# Substitutions at the interface of a nanobody and a Beggiatoa lipoprotein

The target was a putative periplasmic or secreted lipoprotein from Beggiatoa, or possibly one domain of it: MPPVPALSALEVIRKFQRLGWVIRRQTGSHIMMNKVGHPALLVVPNHPEVARGTLRGLIRVAGLTVEEFIKA

The starting binder was a nanobody (VHH): QVKLEESGGGLVQAGGSLRLSCAASGRTSSIVIDGWFRQTPGKERELVAAISAASGRTHYADSVKGRFTISRDNAKSTVYLQMNSLKPEDTAVYYCAAVLIGAPPEYWGPGTQVTVSS

The two are predicted to dock like this:
Amino acid sequence: MPPVPALSALEVIRKFQRLGWVIRRQTGSHIMMNKVGHPALLVVPNHPEVARGTLRGLIRVAGLTVEEFIKA
Amino acid sequence: QVKLEESGGGLVQAGGSLRLSCAASGRTSSIVIDGWFRQTPGKERELVAAISAASGRTHYADSVKGRFTISRDNAKSTVYLQMNSLKPEDTAVYYCAAVLIGAPPEYWGPGTQVTVSS
């Protein structure tokens, strides 16, 4: 398995958007994304940094492998 | 819909400074994160800096930390990149970018050339 990459929130969100996820709401602390036909909700911290552990969790909640996410 | 327009690029000697501006118009209240990318010929665009519209928190590429500052004027929906201590390797086309609520497409400006001569 490839390691989880070091990416900014802008890059992470754009990859999820390419995979069909859409930002539905934001608050001062969180950005919420969903995907039509997918039961999960991605809760992304509302700041430009994404810790690797946070990203790993988002990838898992989205039902993706790290490899599938990286190739997006 | 949002439209992004960059300005402030140009030719500068090494060690000099430039300030780039990115004016956003349209549904600007939907912007979640603004950023600056740069691209040299034959390479992929690379992130330079990003700022959260709501929190004001910032992030920088390692190559520009301590030299570049991103800021946002929410009243004007304008994002700035202050570029100090410029080096020839900073030469690139700089693109403003945004991520928006409800909008799947990537939003980019047309780009502005920055050339740093030695």

The site comprised a target helix bearing A9, L10, R14, Q17 and R18, a strand around I23, and a loop from N46 to E49. The nanobody's third complementarity-determining region (CDR3) met the helix and strand, while CDR2 faced the loop. CDR1 and the framework supplied further packing. Both chains are numbered sequentially, without an antibody numbering scheme.

All structures and changes in binding were computed, and none was tested by experiment. Each design was made from, and compared with, the best one up to that point, termed the baseline.

## CDR3 along the helix and strand

E106V, in CDR3, decreased predicted affinity. The glutamate had lain against target R14 and formed a salt bridge with R18, whereas the valine variant could not be placed reliably on the target. A short hydrophobic side chain was probably a poor partner for the two arginines.

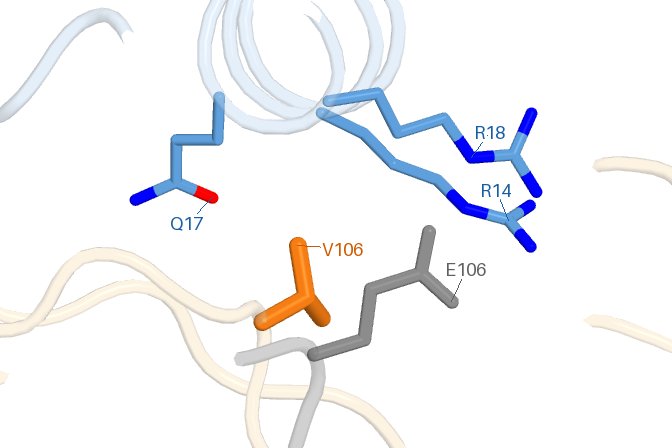
E106V is shown near target R14, Q17 and R18, with the old side chain gray, the new one orange and target residues blue. The close-ups each come from a single predicted structure, whose polar contacts are dashed; some don't hold up in repeat predictions, and the text doesn't count them.

E106D was predicted to be neutral and was not retained. Aspartate kept the salt bridge to target R18 but gave up the packing against R14, and binder R57 lost its contact with target H47. Set beside the valine result, this suggested that charge mattered more than length at position 106.

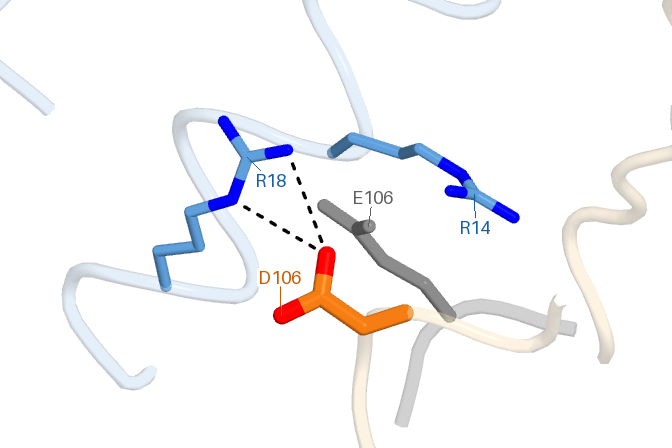
E106D is shown with target R14 and R18.

S55T/A98W/I101M/P104T was a far poorer predicted binder. In the baseline, the backbone of A98 had hydrogen-bonded to target R14 and I101 had rested on target I23. S55 in CDR2 had only grazed target G28 and N46, as P104 had Q17. No dependable model of the new complex emerged. Tryptophan may have been too bulky for the base of CDR3, although no substitution was isolated.

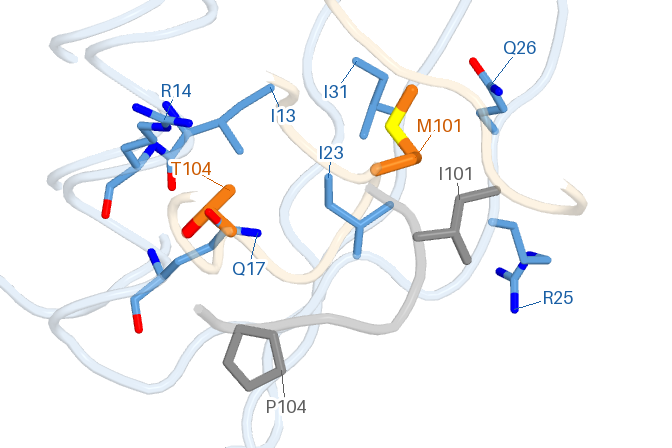
I101M and P104T are overlaid on the baseline pose, among target residues including R14, Q17 and I23.

The CDR3 pair L100P/P104N underperformed in silico. Both original residues had brushed target Q17, and L100 also I23, but the variant's binding mode was uncertain. Because proline restricts the backbone, adding one and removing another may have altered the shape of the loop.

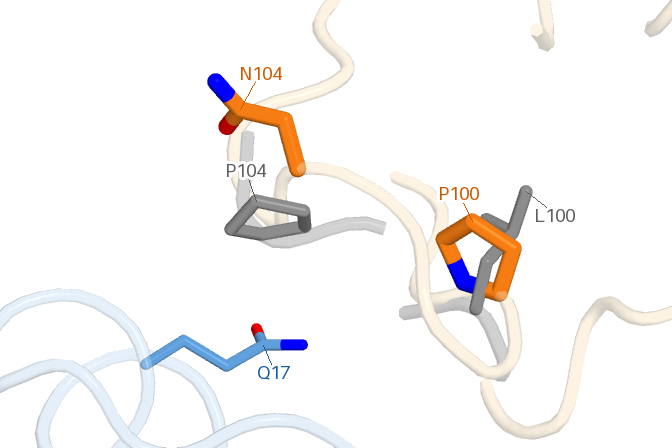
L100P and P104N are shown with target Q17.

L100I alone was predicted to be harmful. Leucine had made only marginal contact with target Q17 and I23, yet the isoleucine variant had no well-defined position on the target. The contacts did not explain this, though branching close to the backbone might have disfavored the bound conformation of CDR3.

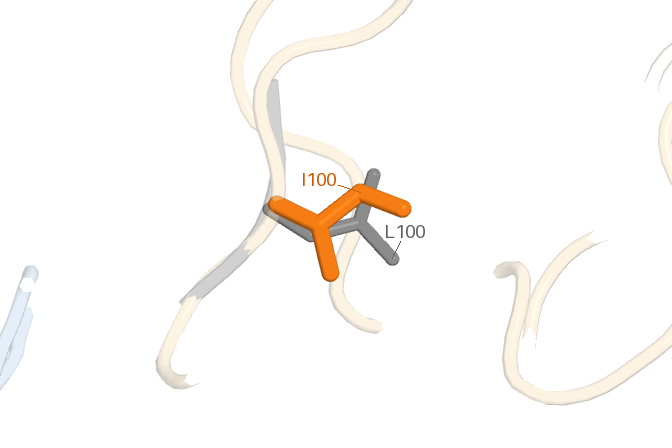
L100I is shown with no target residue close enough to be drawn.

With S55A/I101G, predicted affinity fell sharply. The substitutions removed a hydroxyl at the edge of the interface and the side chain that had covered target I23, and the resulting contacts could not be assigned. Lost hydrophobic packing and a more flexible CDR3 were plausible causes. The starting nanobody remained the baseline.

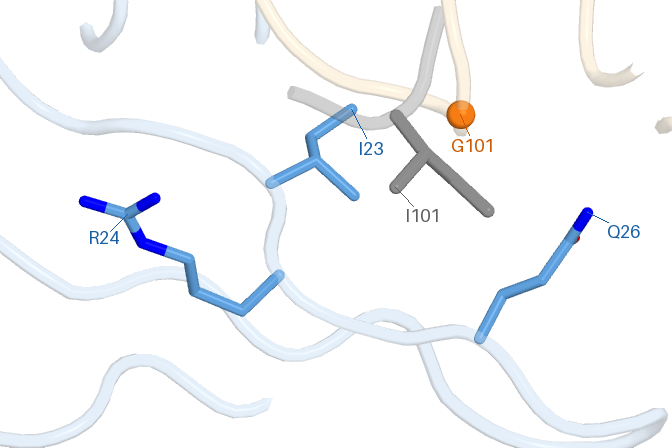
I101G is overlaid on the baseline pose beside target I23, R24 and Q26.

## CDR2 and CDR3 across the site

R57W, in CDR2, increased predicted affinity and became the baseline. Arginine had leaned on target H47 and P48. Tryptophan kept those contacts, extended to A9 and N46, and hydrogen-bonded to N46, including its backbone. Binder S52 lost its own bond to N46, while F37 and E106 gained packing against target R14 and R18, respectively. The indole probably suited this loop by combining a broad, flat surface with a hydrogen-bond donor.

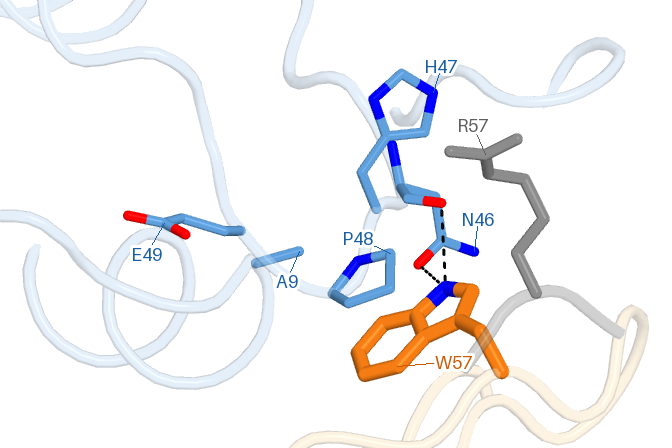
R57W is shown with target A9 and loop residues N46 to E49.

G102V/E106W was predicted to be strongly deleterious. G102 had formed a main-chain hydrogen bond with the backbone of target I23, and E106 had by now formed salt bridges with both R14 and R18. The variant yielded no trustworthy complex. Tryptophan removed the complementary charge, and valine may have strained the backbone pairing, but their effects could not be separated.

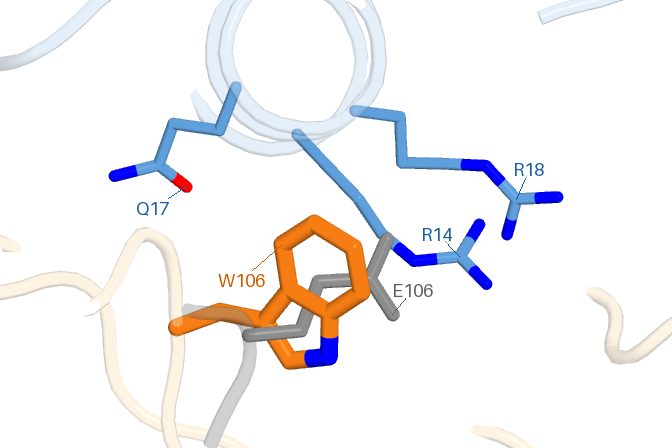
E106W is shown with target R14, Q17 and R18.

T58Q left predicted affinity essentially unchanged and was not carried forward. Threonine and glutamine alike only skimmed target P48, consistent with a peripheral role for this CDR2 position.

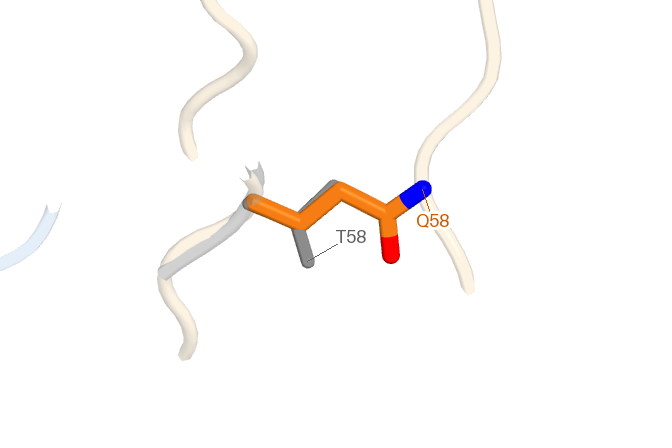
T58Q is shown with no target residue within drawing range.

S55N/W57N/I101L/A103T made a poorer predicted binder despite several new contacts. N55 hydrogen-bonded to the target backbone at G28 and N46, L101 reached R25 as well as I23, and T103 settled against V22. However, N57 scarcely met the loop that tryptophan had covered, and binder A50 and V99 lost their packing against target L10 and I23, respectively. Removal of the indole may have outweighed the gains, even with the bond from binder S52 to N46 restored.

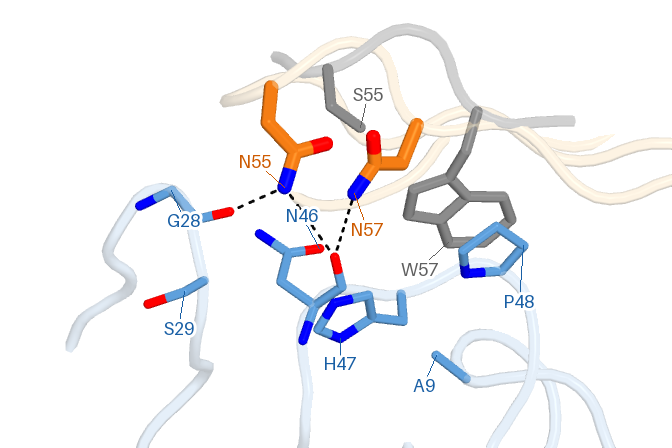
W57N and S55N are shown with target residues including G28, N46, H47 and P48.

A50K, in CDR2, caused a large decrease in predicted affinity. Alanine had sat against target L10, and the lysine variant could not be positioned with confidence. This hydrophobic contact probably had no room for a long, charged side chain.

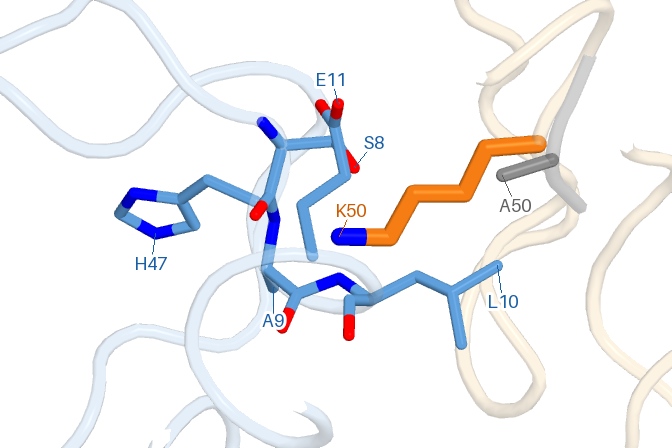
A50K is overlaid on the baseline pose near target S8 to E11 and H47.

## Around target Q17 and V22

L100Q/A103N outperformed the baseline in silico and replaced it. Both CDR3 positions had previously made only glancing contacts. N103 now hydrogen-bonded to the target backbone at Q17 and W21 and lay against Q17 and V22, while the backbones of Q100 and G102 also bonded to Q17. This polar network apparently more than offset the packing lost from binder V99 and I101 to target I23, and from F37 to target R14.

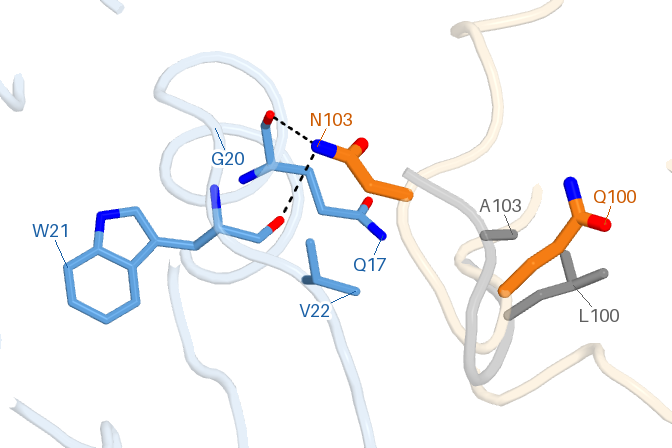
A103N and L100Q are shown with target Q17, G20, W21 and V22.

The double reversion W57R/N103A was predicted to be very harmful. Arginine retained only the contacts with target H47 and P48, and alanine hardly reached V22. The backbone bonds from Q100 and G102 to target Q17 also disappeared, suggesting that Q100 alone could not sustain the network. The result supported W57 and N103 jointly, without apportioning the credit.

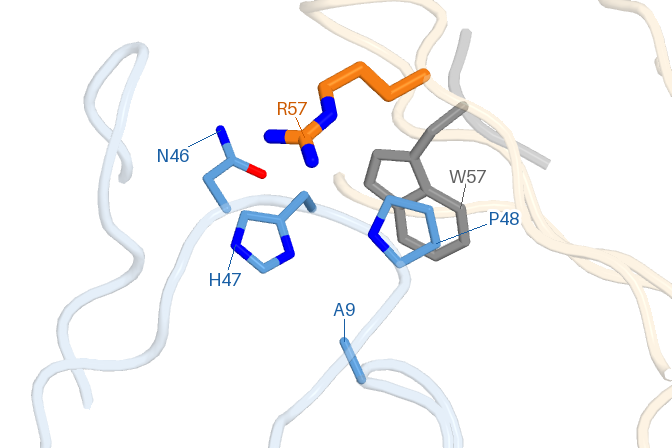
W57R is shown with target A9, N46, H47 and P48.

A97S/P104L, both in CDR3, underperformed by a wide margin in silico. Serine turned a faint contact with target R14 into a hydrogen bond, and I101 regained target I23. Leucine, however, lost the proline's light touch on Q17, and the bonds from Q100, G102 and N103 to that target residue vanished. Proline may have held CDR3 in shape, since every design that replaced it fared worse, although always alongside other substitutions.

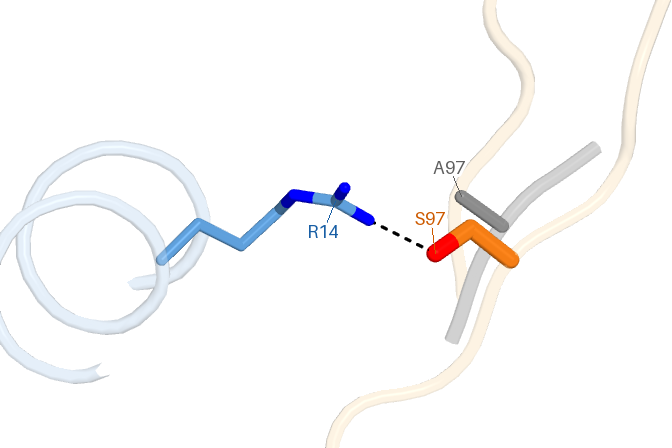
A97S is shown with target R14.

## CDR1 and the rim of the interface

D34T/A54R/S55H/P105E was a far better predicted binder and became the baseline. The direct contacts did not account for the gain. Position 34 in CDR1 still only grazed target L10, as position 54 in CDR2 did Q26. H55 came into light contact with target G28 and N46, and position 105 in CDR3 still had no persistent partner. Elsewhere, binder V32, V99 and I101 gained packing against target I23, while the hydrogen bonds to Q17 were lost. The substitutions may together have favored a closer fit to the strand, and the Q17 bonds appeared dispensable in that arrangement.

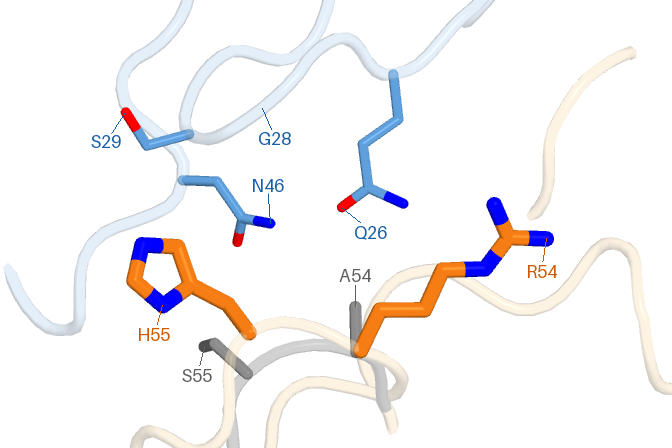
S55H and A54R are shown with target Q26, G28, S29 and N46.

I33Y, in CDR1, greatly decreased predicted affinity. Tyrosine preserved the isoleucine's contacts with target A9 and L10 and added a hydrogen bond to the backbone of H47, while framework F37 and W108 gained contact with target R14. However, W57 lost its hydrogen bonds to target N46. The larger ring may have gained its own bond to the loop by disturbing those of the tryptophan.

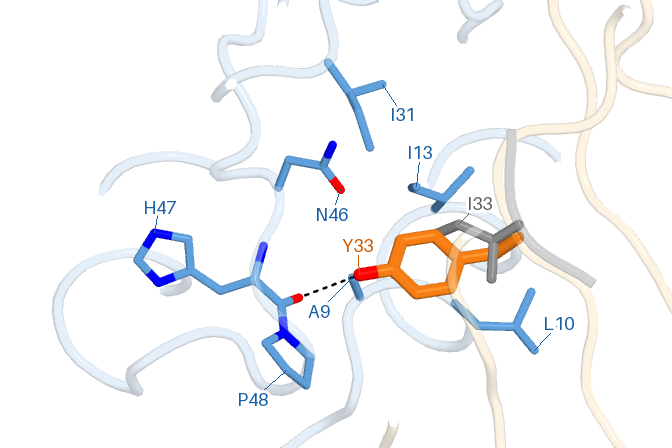
I33Y is shown with target residues including A9, L10, N46 and H47.

## The interface as a whole

The best design carried D34T/A54R/S55H/R57W/L100Q/A103N/P105E, had a confidently modelled interface, and was a far better predicted binder than the starting nanobody.

Its sequence was: QVKLEESGGGLVQAGGSLRLSCAASGRTSSIVITGWFRQTPGKERELVAAISARHGWTHYADSVKGRFTISRDNAKSTVYLQMNSLKPEDTAVYYCAAVQIGNPEEYWGPGTQVTVSS

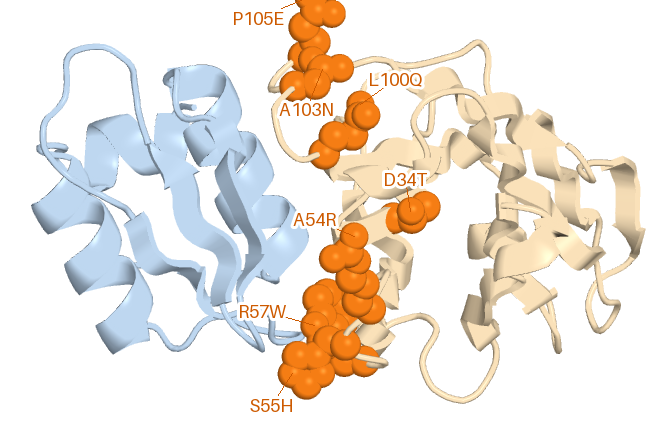
The whole final complex is shown with the target pale blue, the binder pale orange and the side chains that differ from the start as orange spheres.

On the target helix, the predictions favored hydrophobic cover for L10 from binder I33, F37 and V99, and an acidic residue at 106 facing R14 and R18. On the strand, they favored aliphatic side chains at binder positions 32, 99 and 101 around target I23, with G102 pairing backbone to backbone. On the loop, they favored tryptophan at 57, the only improvement traced to a single substitution, with binder H59 alongside it on target P48.

Q100 with N103 was favored as a pair, and T34, R54, H55 and E105 as a set. The predictions argued against lysine at 50, tyrosine at 33, isoleucine at 100 and loss of the charge at 106. Less directly, they also disfavored replacing P104 or removing the side chain at 101. An added hydrogen bond was a poor guide to predicted affinity when it came at the expense of established contacts.